# Mutating a nanobody against GldC

The target is GldC, a bacterial gliding motility protein. The modelled site is mostly helical, with neighbouring strand and loop residues along its edges. All structures and binding outcomes here come from computer prediction, not experiment.

Target sequence: MMKKTRITIDVTLDKNHVPDQLSWSAPDGGIDKQETHAMFLSTWDKQAQESARIDLWTKEMPVDQMRVFVHQTLVGIRNSYMKATQDVEMGEAFQQFCDYFSSEHKLGKAQKTKDSN

Starting nanobody: QVQLQESGGGSVQAGGSLRLSCVASGSLGSIGDMDWYRQAPGKQRELVAGINSVLMAFYGDFVKGRFTISRDNAKNTVYLQMDSLKPEDTAVYYCAAEIYSYVTDVELYWGHGTQVTVSS

Predicted complex (target, then binder):
């Protein structure tokens, strides 16, 4: 029997149509109206062979947190690419860029290493 | 620190079943995908199955409905039910998890592996 599941995204806009509040739900995963401040969505149209992208963040999203969010997103995309394609060579190159990104912005391991000095 | 611990491996005869478990522990932030991989001697590690944080699953082509992945988010545990086992399924099975943390950023963590041996 086919099972239907749903992911819901709610966006509150201010008077200038700027995202003010963002939340999402996924009942099968136990997520009910969880507040968030950034979301990048990419969908694939098989017939057109094109991506459609919806990228949002709220007015309260700080720049330093956006950098962390982007880095984590890049690594997640790299991992999903590897699972879907098994392209080890490009996956290694992609990881090298992710490491460069985090090092240049002093994120994660780079931030931890600096703090211990 | 994050640790992944697999269990449930062992020896079975062809046609038999095994259930693997993997528990994530330590300084966990948000957990993304939790996956099972396997590696047979002389072969490359290959994806068996994965399951995301909203319980949507994906499987390697060779599985053909014989294995079922499941996940308990409250226990940070992923399971692999392996049925109709074949000698070709003999391998070390590894658990992997994407862990998101401000301190460690995003890491793919691996368990130590559990041996599955299927005899004819």
């Amino acid at each position: 029997m086919m099972k239907k599941t749903r992911i819901t995204i709610d966006v509150t806009l201010d008077k200038n149509h700027v995202p003010d509040q963002l939340s999402w739900s996924a009942p099968d995963g136990g997520i009910d109206k969880q507040e968030t401040h950034a979301m990048f969505l990419s969908t694939w149209d098989k017939q057109a062979q094109e991506s459609a992208r919806i990228d949002l963040w709220t007015k309260e999203m700080p720049v330093d947190q956006m950098r962390v969010f982007v880095h984590q997103t890049l690594v997640g995309i790299r991992n999903s690419y590897m699972k879907a394609t098994q392209d080890v060579e490009m996956g290694e190159a992609f990881q090298q860029f992710c490491d460069y990104f985090s090092s240049e912005h002093k994120l994660g391991k780079a931030q931890k290493t600096k703090d211990s000095n | 620190q994050v640790q992944l611990q697999e269990s449930g491996g062992g020896s079975v005869q062809a046609g038999g079943s095994l259930r693997l478990s993997c528990v994530a522990s330590g300084s966990l932030g948000s957990i993304g995908d939790m996956d099972w991989y396997r590696q047979a001697p002389g072969k490359q590690r290959e994806l068996v199955a994965g399951i995301n944080s909203v319980l949507m699953a994906f499987y390697g082509d060779f599985v053909k409905g014989r294995f079922t992945i499941s996940r308990d988010n409250a226990k940070n545990t992923v399971y692999l039910q392996m049925d109709s086992l074949k000698p070709e399924d003999t391998a070390v099975y590894y658990c992997a998890a994407e862990i998101y943390s401000y301190v460690t950023d995003v890491e793919l963590y691996w368990g130590h592996g559990t041996q599955v041996t299927v005899s004819s």

Numbering runs sequentially along each chain, not by an antibody scheme. Mutations are always in the nanobody. At the start, its CDR1 faces target K83, CDR2 covers the target's I7, W24, A26 and D28, and CDR3 lies along the helix carrying V68 to N79, reaching across to K109. Each mutant is compared with the baseline, the best design so far.

## 1. M56R and Y102E

This mutant ranks lower than the starting design. In CDR2, M56 rests against target I7, which arginine only grazes. In CDR3, Y102 covers target V68, while glutamate finds no steady partner. Binder T104 picks up contacts with target V68 and G108, but D105 loses target H71. Both mutations put charge beside hydrophobic side chains, a plausible cost.

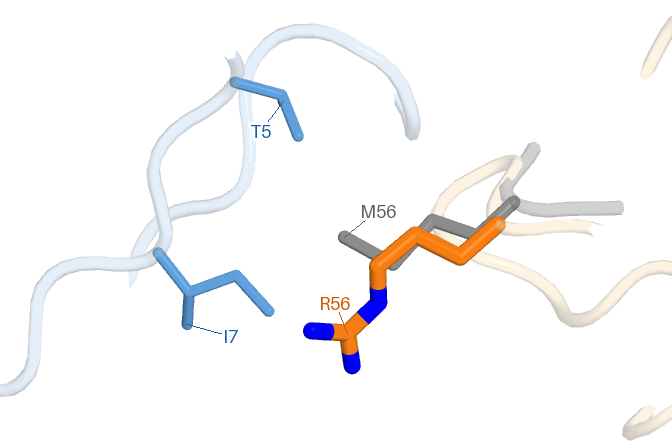
M56R near target T5 and I7, with the old side chain gray, the new one orange and target residues blue. Dashes in these pictures mark polar contacts in a single prediction; a bond that most other predictions lack is treated as absent in the text.

## 2. D35R and V106I

The pair comes out far behind in the prediction, with no reliable pose. In the baseline, D35 in CDR1 forms a salt bridge with target K83, and V106 in CDR3 sits against target Q72 and V75. Arginine would probably repel the lysine, though the larger isoleucine may contribute too.

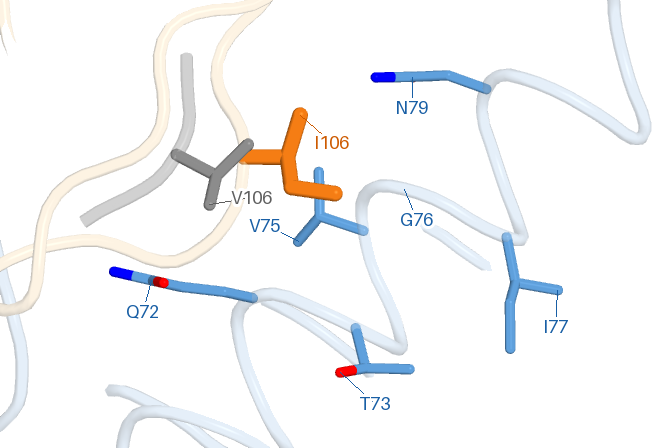
V106I laid onto the baseline pose, with target Q72, V75, G76 and N79 among the residues drawn.

## 3. D33A and E98D

By the model, this mutant is less likely to bind. Alanine gives up the salt bridge from D33 in CDR1 to target K83. The shorter aspartate at CDR3 position 98 keeps glutamate's links to target N79 and K83, while binder E107 loses its close fit against target K109. The missing salt bridge is the likelier cause.

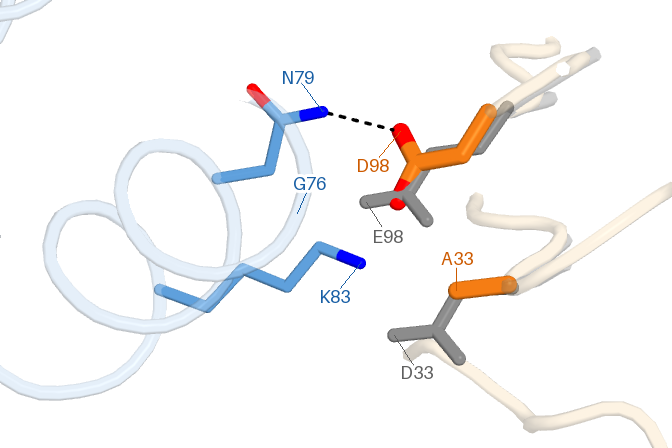
E98D and D33A with target G76, N79 and K83.

## 4. M56I

The ranking is about unchanged, and the baseline stays. Methionine contacts target I7, whereas isoleucine leans on nearby T5. This edge of the site seems to accept either hydrophobic shape.

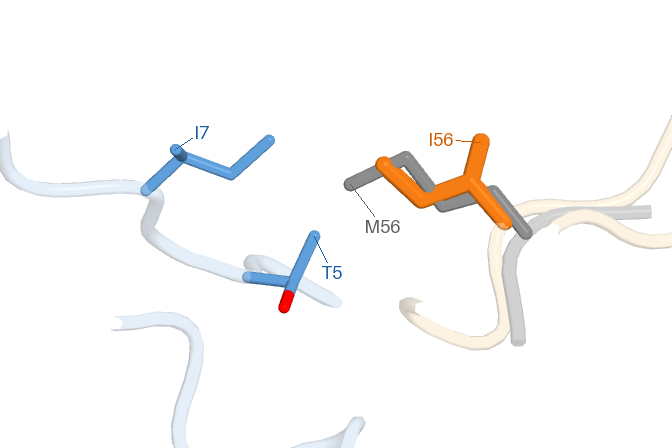
M56I beside target T5 and I7.

## 5. V54H

V54H ranks lower. Valine and histidine both lie against target W24 and A26 from CDR2, so the contacts don't explain the drop. A small nonpolar side chain may simply suit this hydrophobic patch better than a polar ring.

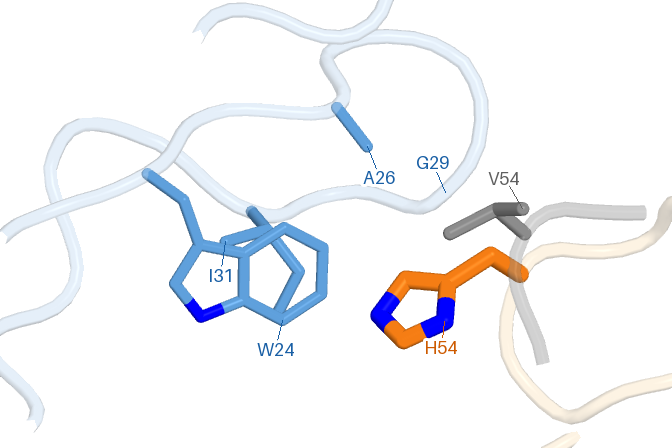
V54H with target W24, A26, G29 and I31.

## 6. D33L and Y100L

This mutant is far less likely to bind, by the model, which cannot place it with confidence. Leucine at 33 cannot form a salt bridge with target K83, and leucine at 100 removes the CDR3 ring that lies against target Q72. Either loss could matter.

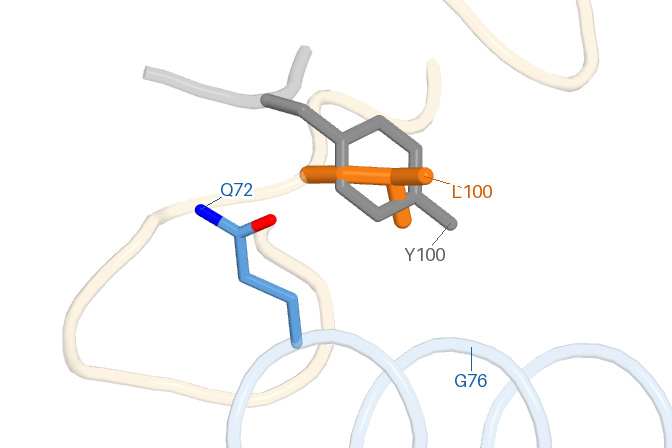
Y100L laid onto the baseline pose near target Q72 and G76.

## 7. V103D and L108I

These CDR3 mutations come out ahead in the prediction and become the baseline. V103 only skims target G108 and K112, and aspartate skims just G108. L108 has no steady contact, while isoleucine brushes target N79. Binder L47 also settles against target K83. An acid may suit the lysine-rich surroundings, but these light contacts don't establish which mutation helps.

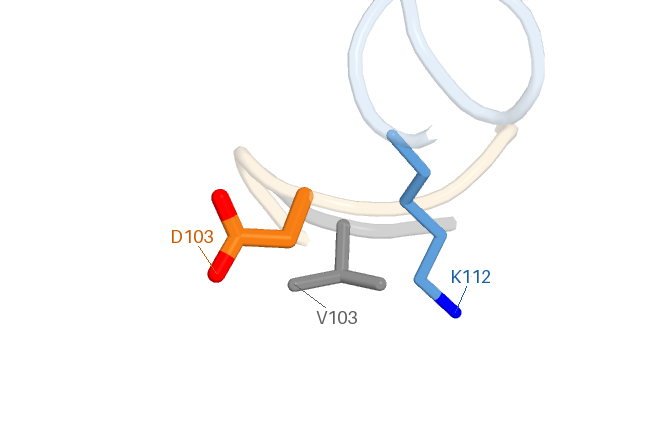
V103D near target K112.

## 8. F58Y and S101Y

The mutant ranks lower than the new baseline. At 58 in CDR2, both rings rest against target K83. At 101 in CDR3, both serine and tyrosine only graze target Q72. The added hydroxyl and bulk bring no new contact, and the reason for the drop is unclear.

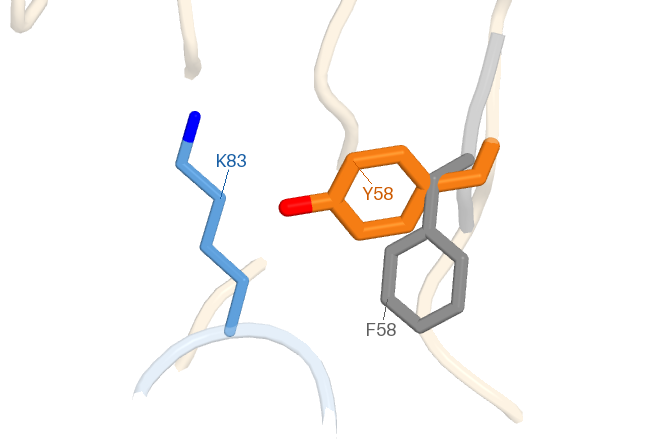
F58Y beside target K83.

## 9. D33Q

D33Q alone comes out behind in the prediction. The salt bridge with target K83 shrinks to a glancing contact. Glutamine is polar but neutral, which suggests that the position needs aspartate's charge, perhaps along with its shorter reach.

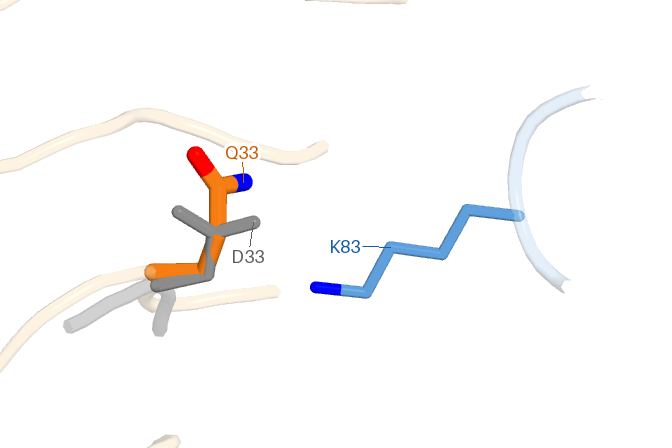
D33Q beside target K83.

## 10. D33N and D35L

Together these rank far lower, and no dependable pose emerges. Both CDR1 aspartates form salt bridges with target K83 in the baseline, and neither replacement is charged. Stripping the acids from CDR1 probably removes an anchor for the whole complex.

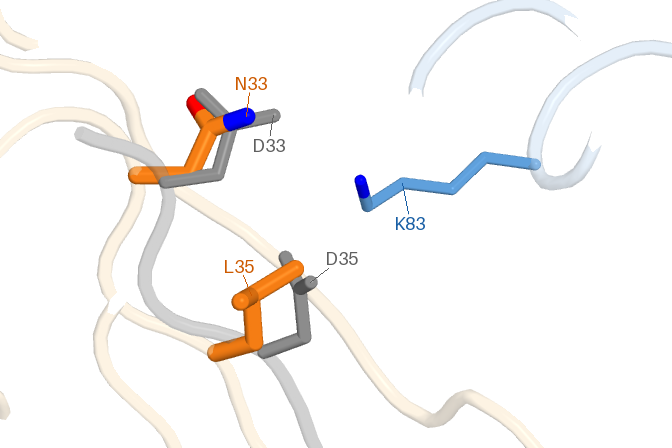
D35L and D33N with target K83.

## 11. S101Y and D105G

By the model, this CDR3 mutant is less likely to bind. Position 101 goes from grazing target Q72 to a backbone hydrogen bond with it. In the current baseline, D105 lies against target G108 and hydrogen-bonds to the K109 backbone. Glycine gives that up and only brushes target H71 and Q72. This pair alone cannot tell us which mutation is costly.

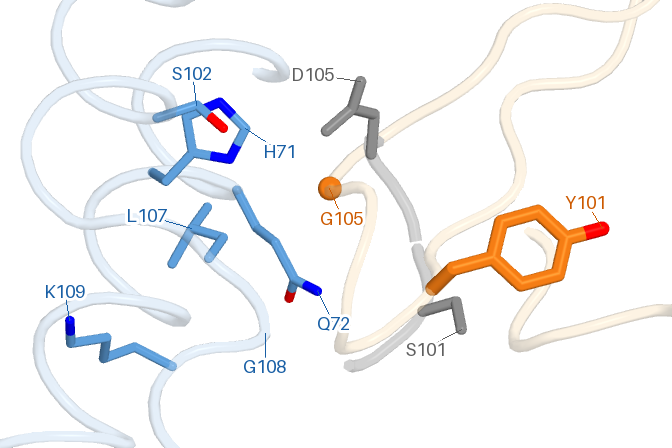
D105G and S101Y with target residues including H71, Q72, G108 and K109.

## 12. D105G

On its own, D105G ranks higher and joins the baseline. It again loses the hydrogen bond to target K109, leaving faint contacts with H71, Q72 and G108. The gain may come from letting CDR3 bend more easily, or from removing a charge in a tight spot. The comparison also points to S101Y as the liability in mutant 11.

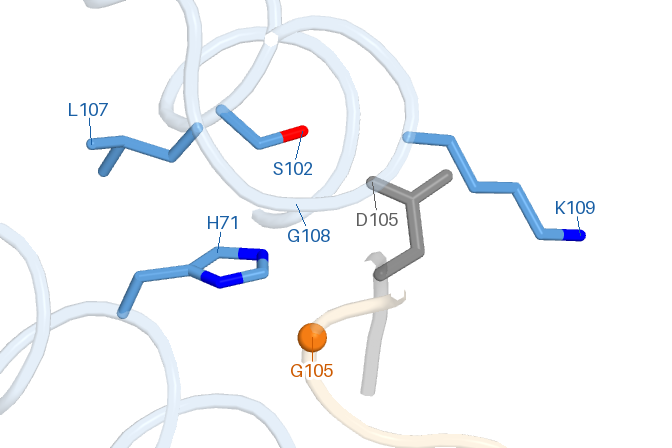
D105G with target H71, S102, L107, G108 and K109.

## 13. Y100R and G105L

This pair falls far behind in the prediction. Arginine hardly reaches target Q72, where tyrosine sat closely. Leucine makes much more contact than glycine, meeting target V68, H71, L107 and G108 and forming a backbone hydrogen bond with Q72. However, binder Y102 loses a hydrogen bond to target Q111, and binder E107 loses its salt bridge with K109. Filling one space may displace the rest of the loop, though the missing ring could equally be responsible.

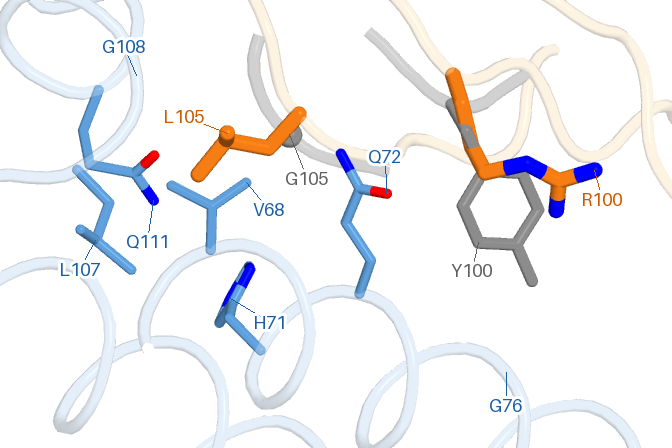
G105L and Y100R with target residues including V68, H71, Q72, L107 and Q111.

## 14. S53M and T104E

The model makes this mutant more likely to bind, and both mutations are carried forward. In CDR2, serine only skims target G29, whereas methionine reaches the W24 ring. In CDR3, threonine's slight contact with target G108 and K109 becomes a closer fit of glutamate against K109. Covering an aromatic ring and bringing an acid near a lysine are both plausible gains, but they cannot be separated here.

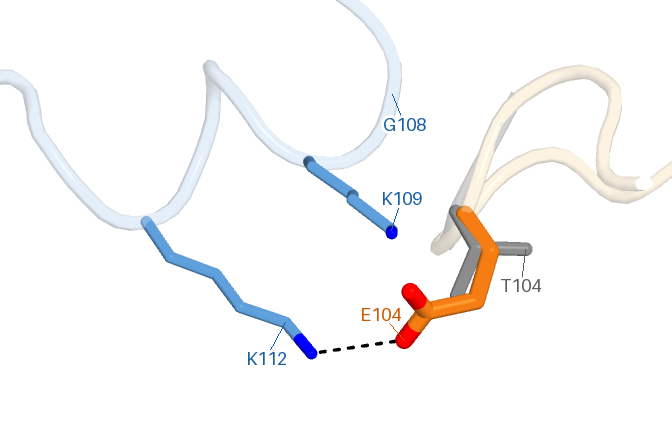
T104E with target G108, K109 and K112.

## 15. M53I and F58I

This mutant ranks about level, so the baseline stands. Isoleucine at 53 keeps methionine's contact with target W24. Isoleucine at 58 rests against target K83, which phenylalanine by now only grazes. Both CDR2 positions appear to tolerate a branched hydrophobic side chain.

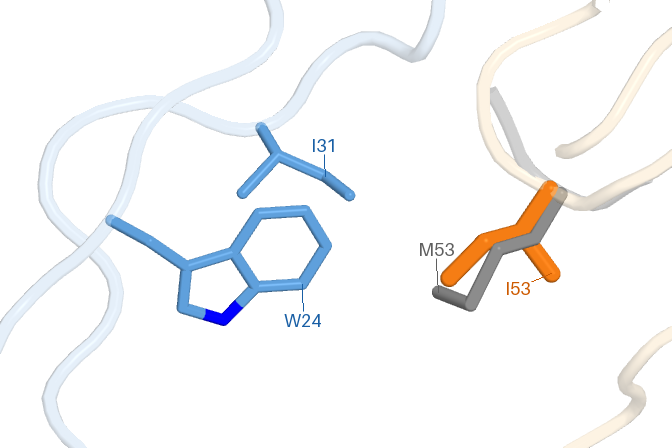
M53I beside target W24 and I31.

## 16. Y102A and E104K

These rank far lower. Y102 lies against target V68 and Q111 and hydrogen-bonds to Q111, and alanine keeps none of that. Lysine at 104 loses glutamate's contact with target K109, and binder E107 loses its salt bridge there too. The missing ring and repulsion between lysines could both contribute.

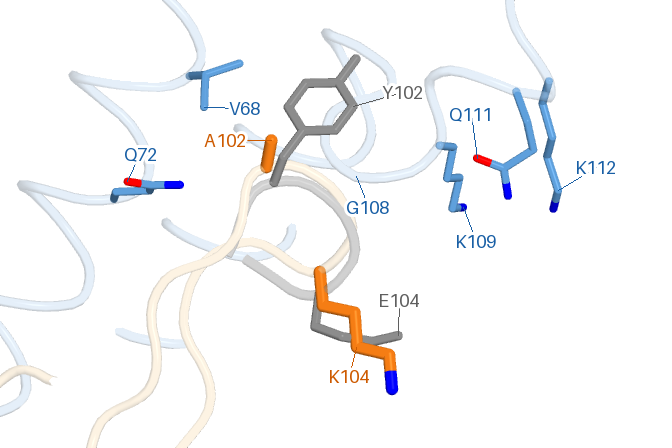
Y102A and E104K with target residues including V68, K109, Q111 and K112.

## 17. M53A and Y102D

The mutant is far less likely to bind, by the model. Alanine no longer reaches target W24, and aspartate holds none of tyrosine's contacts with target V68 and Q111. CDR3 rearranges, with E104 moving from target K109 to V68 and Q72, and D103 meeting K112. Those new contacts apparently cannot make up for the lost ones.

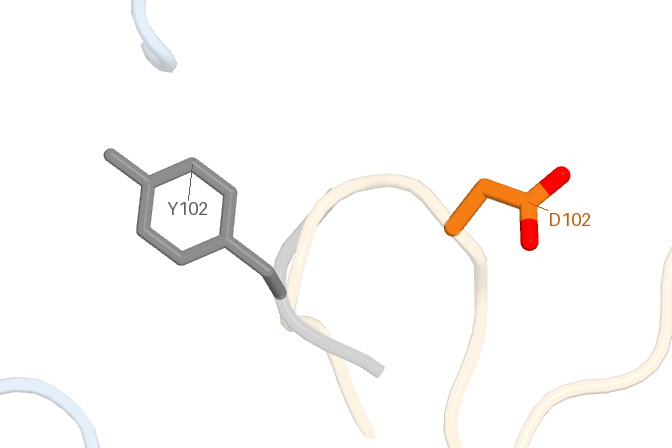
Y102D with the baseline binder laid onto the new pose, and no target residue close enough to draw.

## 18. L55F and Y100D

This pair comes out far behind in the prediction. In CDR2, phenylalanine keeps leucine's contact with target D28 and adds G29, but aspartate at 100 scarcely meets target Q72. The pose shifts, pulling binder V54 off target W24 and binder E98 off target N79. Y100 replacements keep accompanying large drops, so I suspect the lost ring, though it is never changed alone.

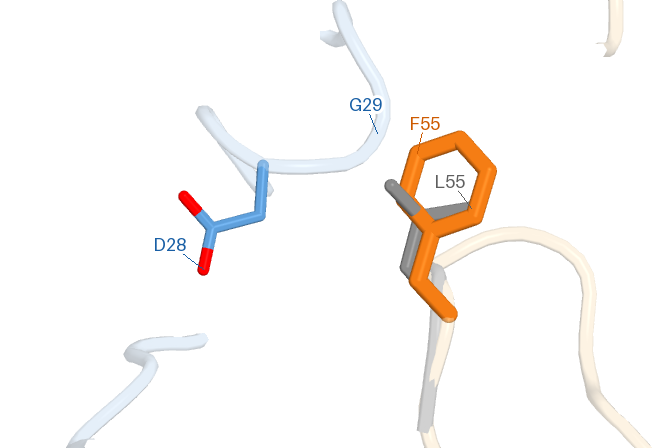
L55F beside target D28 and G29.

## 19. D33L and V106I

The mutant ranks far lower. Leucine still lies against target K83 but cannot form the salt bridge. Isoleucine keeps valine's contacts with target Q72 and V75, yet binder E98 loosens from target N79 and binder Y102 leaves target V68. The lost charge fits the other results at 33, and the extra bulk at 106 may also nudge CDR3.

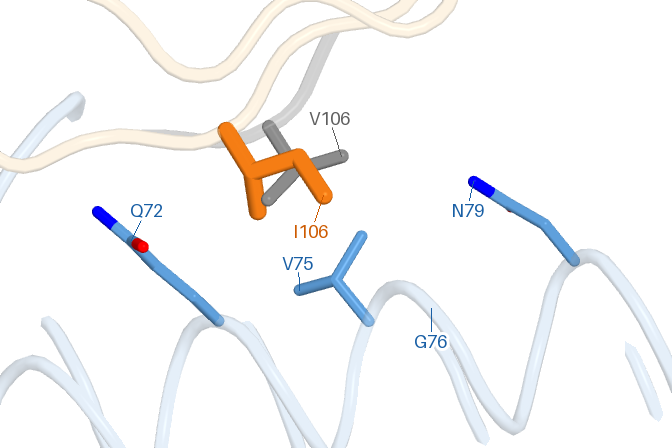
V106I with target Q72, V75, G76 and N79.

## What the predictions favor against GldC

The best design is mutant 14, which carries S53M, V103D, T104E, D105G and L108I. It ranks far higher than the start and has a confident predicted interface.

Final nanobody: QVQLQESGGGSVQAGGSLRLSCVASGSLGSIGDMDWYRQAPGKQRELVAGINMVLMAFYGDFVKGRFTISRDNAKNTVYLQMDSLKPEDTAVYYCAAEIYSYDEGVEIYWGHGTQVTVSS

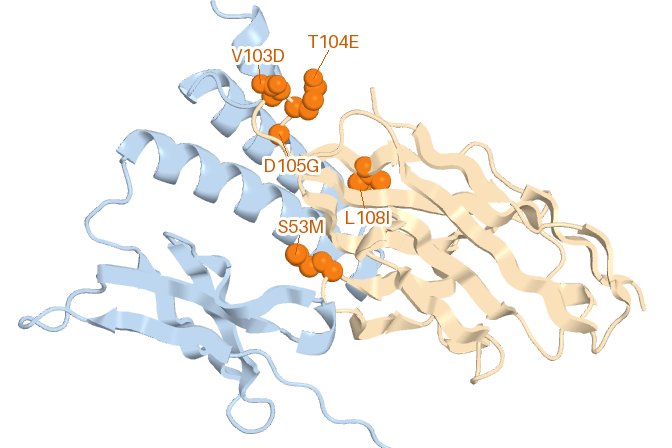
The final complex, with the target pale blue, the binder pale orange and side chains that differ from the start as orange spheres.

The predictions favor acids facing the target's lysines. Binder D33 and D35 form salt bridges with K83, and D33 has the more direct support because changing it alone is costly. Around target K109, binder E107 supplies a salt bridge, E104 lies against the lysine and D103 makes a backbone hydrogen bond.

The target's W24 patch suits nonpolar side chains: methionine or isoleucine at binder 53, and valine at 54. Methionine or isoleucine also serves at 56, near target I7 and T5.

Along the helices, the favored CDR3 keeps E98 on target N79, Y100 on Q72, Y102 on V68 and Q111, and V106 on Q72 and V75. Every mutant replacing either tyrosine ranks lower, although each carries a second mutation. At 105, glycine is preferred to aspartate despite making less contact.

The changes to avoid, by these predictions, are neutralizing the CDR1 acids, putting positive charge opposite the target's lysines, removing the CDR3 tyrosine rings, and placing histidine at 54 or tyrosine at 101.